# Antibody mutations against an Fe2OG dioxygenase domain-containing protein

The target was an Fe2OG dioxygenase domain-containing protein from Verrucomicrobiota: MEELLEGMDRHGWATMPGCVGDEDSRRLRRECQDACDLGAFHQAGVGRGDGTAVRAEIRSDRVLWLQPGEEAVEQAIYLAKLELVRLALNRRFFLGLFDFEGHFAIYPEGGFYKPHLDRHSGTTARVVTVILYLNPDWQAGDGGELKLWTNSGEQSGDFELIEPRMGTIVCFMAGEFWHEVLPATKERMSITGWFRQR

The starting antibody Fv, numbered sequentially along its heavy (H:) and light (L:) chains, was: VH: QVQLQQSDAELVKPGASVKISCKASGYDFVDDQIHWAKQKPEQGLEWIGYINVRIGKAKYNEKFKGKATLTADKSSSTAYMQLNSLTSEDSAVYFCKRTQDDHWGQGTTLTVSS VL: DIQMTQSPASLSVSVGETVTITCRASENINDNLAWYQQKQGKSPQLLVYAADNLEDGVPSRFSGSGSGTQYSLKINSLQSEDFGSYYCQHYKKSPFTFGGGTRLEIK

Predicted starting complex, target first:
Amino acid sequence: MEELLEGMDRHGWATMPGCVGDEDSRRLRRECQDACDLGAFHQAGVGRGDGTAVRAEIRSDRVLWLQPGEEAVEQAIYLAKLELVRLALNRRFFLGLFDFEGHFAIYPEGGFYKPHLDRHSGTTARVVTVILYLNPDWQAGDGGELKLWTNSGEQSGDFELIEPRMGTIVCFMAGEFWHEVLPATKERMSITGWFRQR
Amino acid sequence: QVQLQQSDAELVKPGASVKISCKASGYDFVDDQIHWAKQKPEQGLEWIGYINVRIGKAKYNEKFKGKATLTADKSSSTAYMQLNSLTSEDSAVYFCKRTQDDHWGQGTTLTVSS
Amino acid sequence: DIQMTQSPASLSVSVGETVTITCRASENINDNLAWYQQKQGKSPQLLVYAADNLEDGVPSRFSGSGSGTQYSLKINSLQSEDFGSYYCQHYKKSPFTFGGGTRLEIK
Repeated sequence: MEELLEGMDRHGWATMPGCVGDEDSRRLRRECQDACDLGAFHQAGVGRGDGTAVRAEIRSDRVLWLQPGEEAVEQAIYLAKLELVRLALNRRFFLGLFDFEGHFAIYPEGGFYKPHLDRHSGTTARVVTVILYLNPDWQAGDGGELKLWTNSGEQSGDFELIEPRMGTIVCFMAGEFWHEVLPATKERMSITGWFRQR
Repeated sequence: QVQLQQSDAELVKPGASVKISCKASGYDFVDDQIHWAKQKPEQGLEWIGYINVRIGKAKYNEKFKGKATLTADKSSSTAYMQLNSLTSEDSAVYFCKRTQDDHWGQGTTLTVSS
Repeated sequence: DIQMTQSPASLSVSVGETVTITCRASENINDNLAWYQQKQGKSPQLLVYAADNLEDGVPSRFSGSGSGTQYSLKINSLQSEDFGSYYCQHYKKSPFTFGGGTRLEIK
């Protein structure tokens, strides 16, 4: 918790390897895989009819939105941990974070998401992005990094490459940091979501 | 603008090797993968493999293991496919493509003839 | 390996007709499917990705549909520029195999 708060204070982003334990992460991964196998997922960011979106849908993940109050036990455990994070962020930074919305995401082998900001004209309530990675045995060279440009508001210059290793949480200010998902040599799973204001 | 410029057509003898190039421009070459495909005149497209440029790791269709070798030169932003032990069955048009966009090379025609 | 069975292999049709091309995957590919158009002597061009999402600049007379193992490309009111070859390709996991292709010819 304090490591997350320090990163958010110092840079506006933080990476926390092993933040969710292996057993909880594996259960979430199993739930994600089972829902995908049952056909519950949809293509993320489809529809040319979103005339208010800043970015065209140039992503290859499939998603399943989390349903508060009807979630499996493993989702509820994770959401409870995120509630503690929300309260800590509000206390430390006075952000007025109201709730959380999020989804499972699955990228197939070679899947990607081109550079974007999470907060845009259609999602102005998103304040903090929170990602949990669900990929066991991820090796250097498997790709699939989150490329996060660390100069606020710029899609250029310095960046971090964050490997999507199981149990890692990444947090960043949704309106500040351009980021992308680079293609991996295998399937890549996560829970991606946002703390929102009002 | 993204471009993938492939090397010129090749005429080679059976048993030889050839190296086809795919020069990339207009994007960060190390952030993507380069795929290769084969197309014979009377047959459809066959996927050969891809290379992850940053680390030089390649994956192959099992049919092309030992036939094709994929490499990349980061300094020249160029991907290569070497084809070994050529036979008439290797006569085809070969395409390169990046993963993140619908950008294909123009194709390289290989003719293997005695 | 995931096999893609594409049909028909060829069609002879007139301008203004509606055409449906199908692809069957040997296992569930979770909508990880693309459709390509290829004109003679040219590189393939993407029409549809993720089974039913139209690529930018592709006319609305093209549409993709399907799920699981069964997928279709539909072309309404064929135009003269639509003749050529069509391929499906899955991208669920390597090898990323193509369908056998469909040659669409003017009657």

Every structure, gain, loss and neutral effect described here was estimated computationally, not measured.

## Trial 1: H:Asp31Leu and L:Asn30Lys

In the starting design, our first template, H:Asp31 of CDR-H1 formed a salt bridge with the target's Lys147 and lay against Leu182, close to the like-charged Glu180. L:Asn30 of CDR-L1 touched Cys36 and made a backbone hydrogen bond to Arg62.

Predicted affinity was far lower, and the template stayed. The variant could not be placed reliably on the target. A lysine near Arg62 may have been repelled, but the two mutations could not be separated.

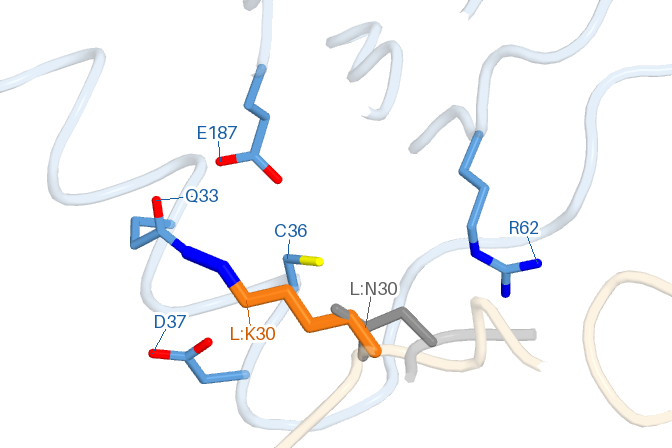
L:Asn30Lys near the target's Cys36, Asp37 and Arg62, with the old side chain gray, the new one orange and target residues blue. In every panel, a dashed line is a polar contact in that particular model; the text counts only contacts that most of the models share.

## Trial 2: L:Asn32Asp and L:Ala50Leu

L:Asn32 of CDR-L1 rested against the target's Pro108, and L:Ala50 of CDR-L2 against Gln43.

This variant was expected to be a weaker binder and was dropped. L:Leu50 still met Gln43, while L:Asp32 left Pro108 for a salt bridge with Arg62. Neighbouring L:Asp31 lost its own bridge to that arginine, so the pair apparently exchanged one salt bridge for another and gave up the proline contact.

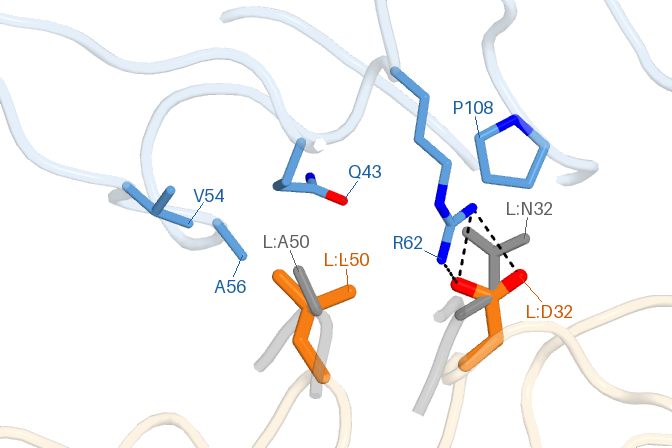
L:Ala50Leu and L:Asn32Asp with the target's Gln43, Arg62 and Pro108.

## Trial 3: H:Ile55Val and L:Phe96Tyr

H:Ile55 of CDR-H2 lay over the target's Gly141, and L:Phe96 of CDR-L3 leaned on Glu109.

The pair was predicted to be severely damaging and was not kept. No trustworthy binding mode emerged, and the original contacts did not explain such a large effect from removing a methyl group and adding a hydroxyl.

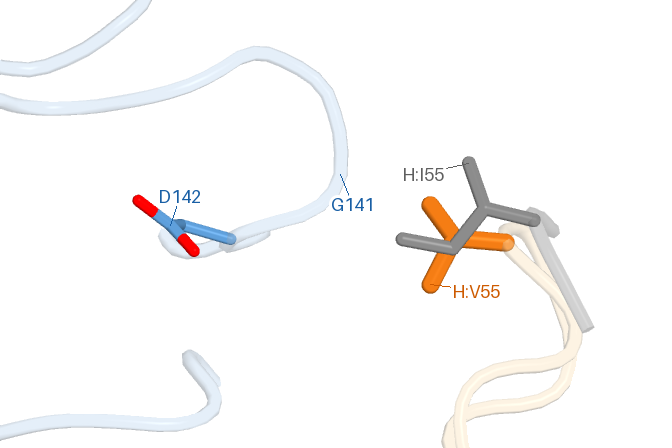
H:Ile55Val beside the target's Gly141 and Asp142.

## Trial 4: H:Tyr50Gln and L:Lys93Leu

H:Tyr50 of CDR-H2 hydrogen-bonded to the target's Glu109 and sat against both it and Thr185. L:Lys93 of CDR-L3 only grazed Glu109.

A much weaker binder was expected, leaving the template unchanged. The complex was too uncertain to read. Removing both an aromatic ring and a positive charge beside Glu109, without compensation, may have unsettled this region.

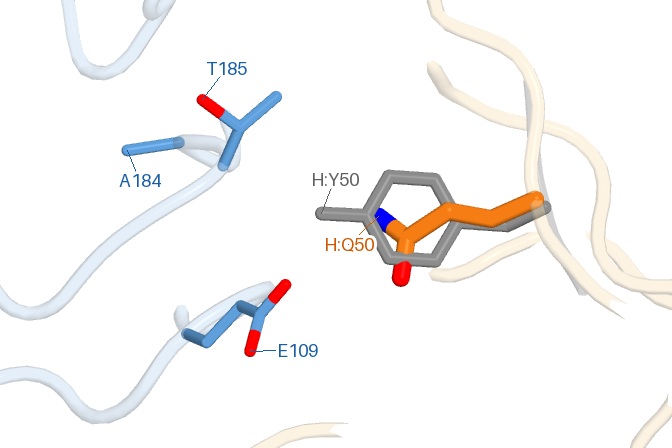
H:Tyr50Gln, laid onto the template's pose, with the target's Glu109, Ala184 and Thr185.

## Trial 5: L:Tyr91Glu and L:Phe96Asp

These two CDR-L3 aromatics touched adjacent residues of a target loop, L:Tyr91 meeting Pro108 and L:Phe96 meeting Glu109.

Predicted affinity fell steeply, and both mutations were discarded. Although no dependable pose was obtained, two carboxylates would plausibly have offered the proline little nonpolar surface and repelled the glutamate.

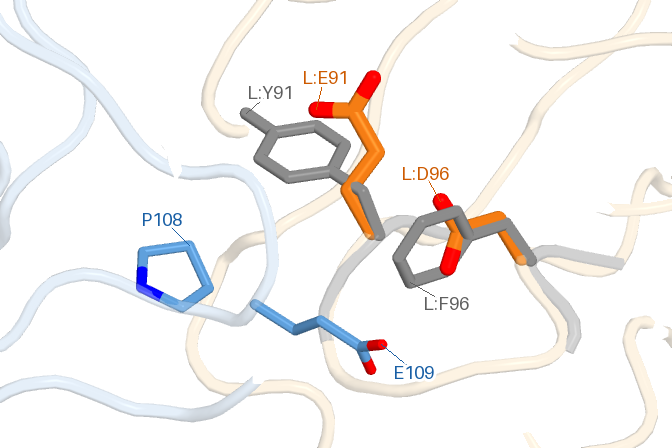
L:Tyr91Glu and L:Phe96Asp, laid onto the template's pose, with the target's Pro108 and Glu109.

## Trial 6: L:Asn32Tyr

This single mutation returned to L:Asn32, whose contact was with the target's Pro108.

It was predicted to be advantageous, and the variant became the template. L:Tyr32 kept the proline contact and also reached Arg62. An aromatic ring can lie against both proline and arginine, so broader packing probably suited this spot better than the added charge of trial 2.

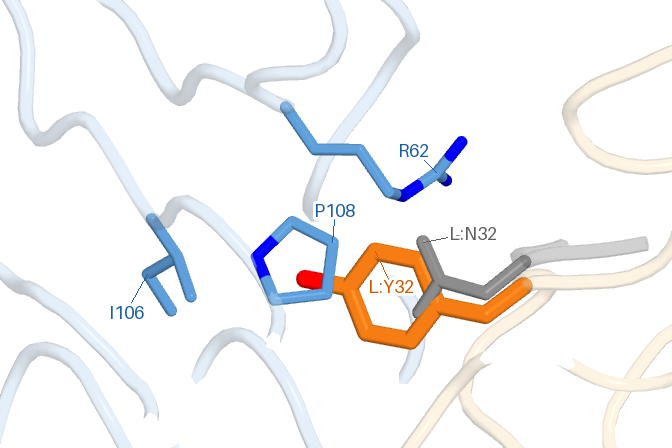
L:Asn32Tyr with the target's Arg62, Ile106 and Pro108.

## Trial 7: L:Asn30Tyr and L:Leu54Tyr

In the new template, L:Asn30 touched the target's helical Cys36 and hydrogen-bonded to its backbone. L:Leu54 of CDR-L2 had no lasting target contact.

The pair was predicted to be tolerated, with about the same affinity, and was not adopted. L:Tyr30 stayed against Cys36 but hydrogen-bonded to Asp37 instead, probably an even trade, and L:Tyr54 engaged nothing steadily. Elsewhere, L:Lys92 gained a salt bridge with Glu187.

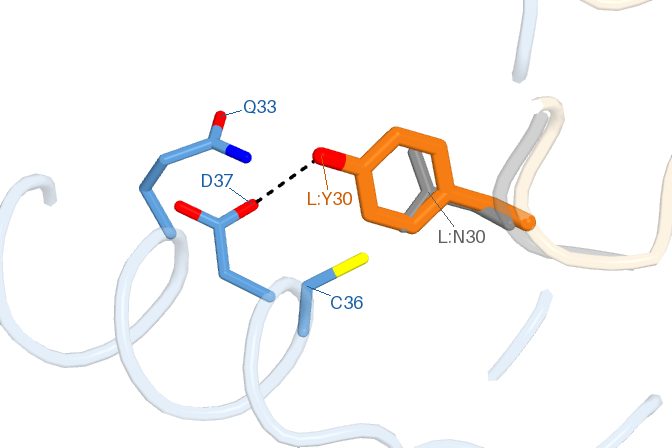
L:Asn30Tyr beside the target's Gln33, Cys36 and Asp37.

## Trial 8: H:Asp101Val and L:Phe96Arg

H:Asp101 of CDR-H3 formed a salt bridge with the target's Lys114, while L:Phe96 lay against Glu109.

This variant was expected to be a far weaker binder and was set aside. Its position on the target was unresolved. Arginine might have paired with Glu109, yet a third replacement of L:Phe96 had now fared badly. That suggested the phenyl ring mattered, although each replacement came with another mutation.

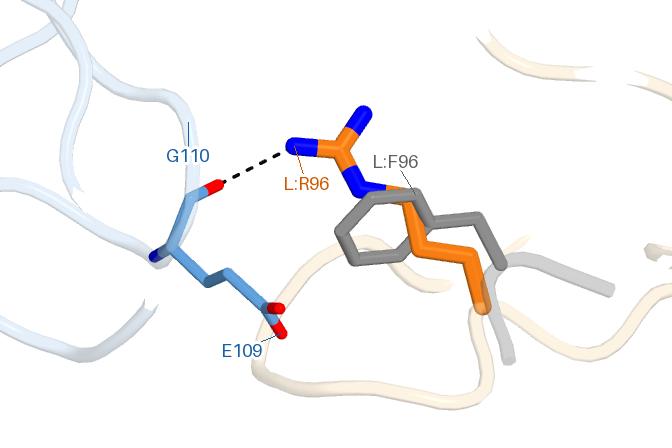
L:Phe96Arg near the target's Glu109 and Gly110.

## Trial 9: H:Tyr50Pro and H:Asn52Tyr

In CDR-H2, H:Tyr50 held its hydrogen bond to the target's Glu109 and its contact with Thr185. H:Asn52 hydrogen-bonded to the backbone of Pro183.

Predicted affinity was higher, and both mutations entered the template. H:Pro50 had no steady contact, but H:Tyr52 spread across Gly110, Pro183, Ala184 and Thr185 and hydrogen-bonded to the Ala184 backbone. These small loop residues seemed to welcome a flat ring, which may have supplied the compensation missing in trial 4, though neither mutation was tested alone.

Around it, H:Gln33 exchanged its Pro183 contact for a hydrogen bond to the Gly110 backbone, H:Arg54 paired with Glu145, and H:Gln100 hydrogen-bonded to Lys114. H:Asp31 lost Lys147 and Leu182.

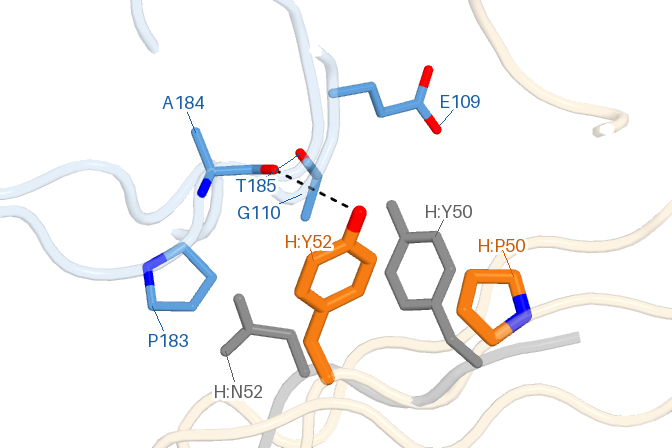
H:Asn52Tyr and H:Tyr50Pro with the target's Glu109, Gly110, Pro183, Ala184 and Thr185.

## Trial 10: L:Lys92Asp

L:Lys92 of CDR-L3 only brushed the target's Gln33 and Glu187.

Reversing its charge was predicted to be highly damaging, so the lysine stayed. No credible complex was modelled. Repulsion from Glu187, the lysine's partner in the trial 7 variant, was a likely cause, since charge can matter even where direct contact is slight.

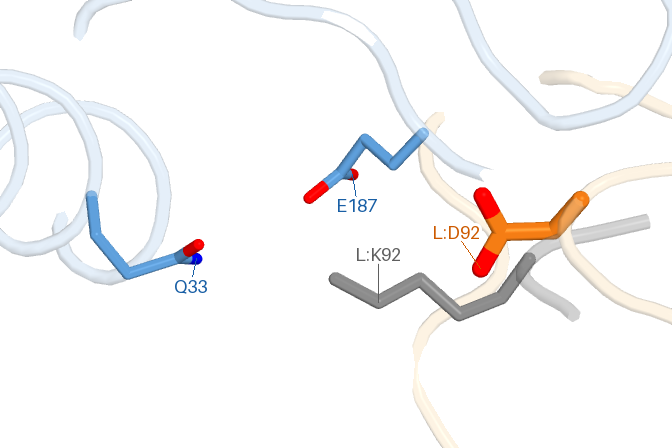
L:Lys92Asp with the target's Gln33 and Glu187.

## Trial 11: L:Asn30His and L:Ser94Thr

L:Asn30 now touched the target's Cys36 and hydrogen-bonded to both its backbone and Asp37. L:Ser94 of CDR-L3 held Glu109 through two hydrogen bonds, one involving backbone.

Predicted affinity was much lower, and the template stood. The binding mode was left in doubt. Since the bulkier tyrosine had been tolerated at L:30, threonine's extra methyl crowding Glu109 was a reasonable suspect, though histidine could not be cleared.

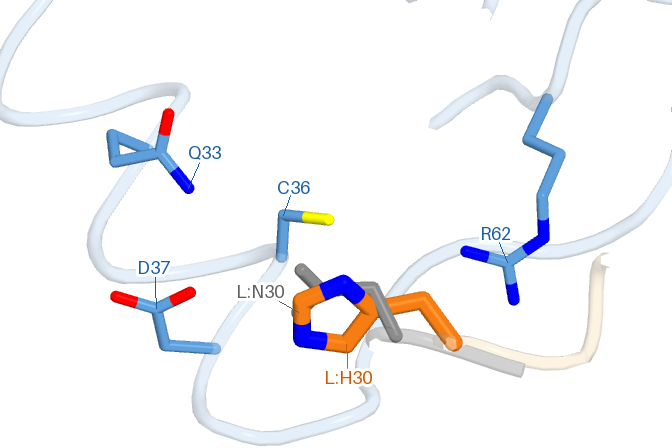
L:Asn30His with the target's Cys36, Asp37 and Arg62.

## Trial 12: H:Thr99Asn and H:Asp101Phe

These CDR-H3 residues had begun against the target, H:Thr99 at Gly110 and Phe112 and H:Asp101 at Lys114. In the current template, neither kept a steady contact.

The variant was expected to be a stronger binder and took over as template. H:Asn99 lay against Phe112, and H:Phe101 reached Ala56. H:Asp32 formed a salt bridge with Lys114, and framework L:Tyr49 hydrogen-bonded to the Val54 backbone. H:Tyr52 lost its Ala184 hydrogen bond, and H:Gln100 lost Phe112 and Lys114.

Putting two idle positions to use probably outweighed those losses. Unlike the valine of trial 8, the phenylalanine displaced no working salt bridge, but the credit belonged to the pair.

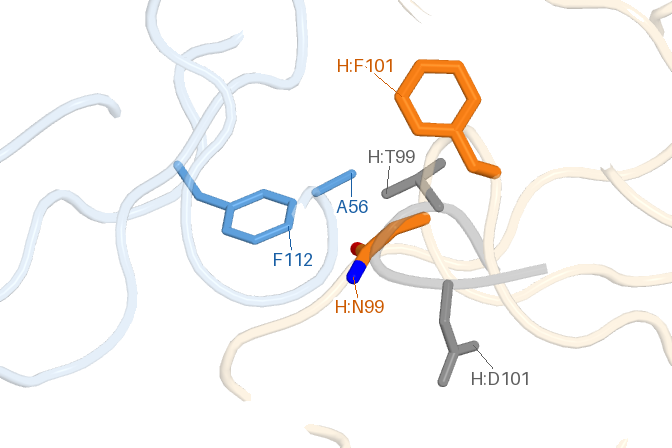
H:Thr99Asn and H:Asp101Phe with the target's Ala56 and Phe112.

## Trial 13: H:Asp32Leu and L:Ser94Pro

H:Asp32 of CDR-H1 carried the new salt bridge to the target's Lys114, and L:Ser94 retained both hydrogen bonds to Glu109.

Together the mutations were predicted to be very damaging, and neither was kept. H:Leu32 settled against Phe112, and L:Pro94, lacking both a hydroxyl and a backbone NH, merely touched Glu109. H:Tyr52 gained a hydrogen bond to Glu109, L:Tyr32 one to Glu187, and L:Asp31 closer packing with Arg62. These apparently could not make up for depriving two charged target residues of their original partners.

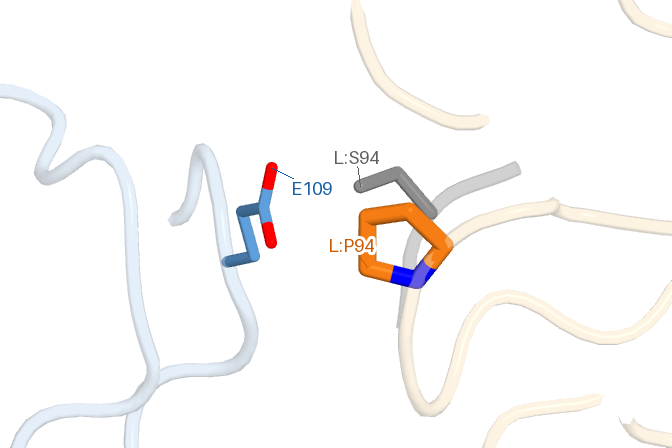
L:Ser94Pro beside the target's Glu109.

## Trial 14: H:Gln33Leu

H:Gln33 of CDR-H1 hydrogen-bonded to the backbone of the target's Gly110 and touched both Gly110 and Pro183.

Predicted affinity was lower, so the glutamine remained. H:Leu33 kept only Pro183. H:Asp31 regained Leu182, H:Tyr52 recovered its Ala184 hydrogen bond, and L:Asn53 met Gln43. The loss at Gly110 probably counted for more, as leucine's side chain cannot satisfy a polar backbone group.

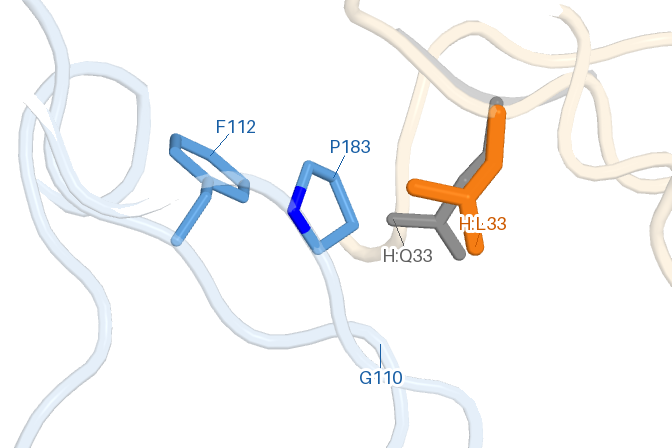
H:Gln33Leu with the target's Gly110, Phe112 and Pro183.

## The final design

The trial 12 variant was the best overall, carrying L:Asn32Tyr, H:Tyr50Pro, H:Asn52Tyr, H:Thr99Asn and H:Asp101Phe. Its predicted affinity was far higher than at the start, and its interface was modelled with confidence.

Its sequence was: VH: QVQLQQSDAELVKPGASVKISCKASGYDFVDDQIHWAKQKPEQGLEWIGPIYVRIGKAKYNEKFKGKATLTADKSSSTAYMQLNSLTSEDSAVYFCKRNQFDHWGQGTTLTVSS VL: DIQMTQSPASLSVSVGETVTITCRASENINDYLAWYQQKQGKSPQLLVYAADNLEDGVPSRFSGSGSGTQYSLKINSLQSEDFGSYYCQHYKKSPFTFGGGTRLEIK

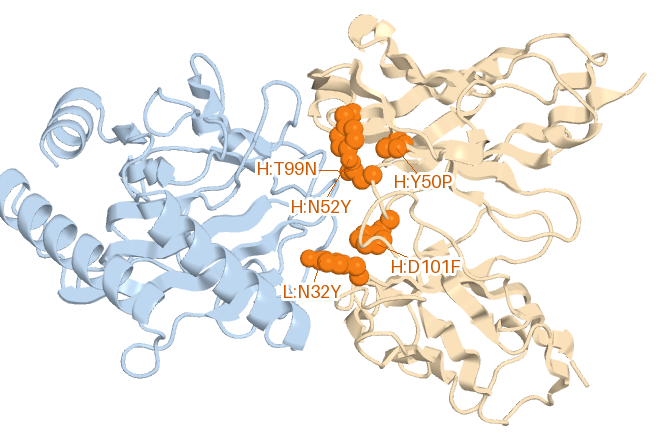
The final complex, with the target pale blue, the binder pale orange and side chains differing from the start as orange spheres.

## What this target wanted from a binder

The predictions favored aromatic rings on the target's loops: L:Tyr32 against Pro108 and nearby Arg62, H:Tyr52 across Gly110, Pro183 and Thr185, and H:Phe101 at Ala56. Only the first was tested alone, the others arriving with H:Pro50 and H:Asn99 respectively.

They also favored keeping precise polar partners. Glu109 was held by the small hydroxyl-bearing L:Ser94 and the positive H:Lys59, with L:Phe96 alongside, while the Gly110 backbone preferred the amide of H:Gln33 to leucine. Complementary charges completed the interface, with H:Asp32 at Lys114, H:Arg54 at Glu145 and L:Asp31 at Arg62. At the Cys36 and Asp37 helix, asparagine or tyrosine could serve at L:30.

The predictions disfavored acidic side chains near Glu187 and probably Glu109, and hydrophobic replacements for working polar contacts. Replacing L:Phe96 or L:Ser94 also looked risky, although that evidence came only from paired mutations.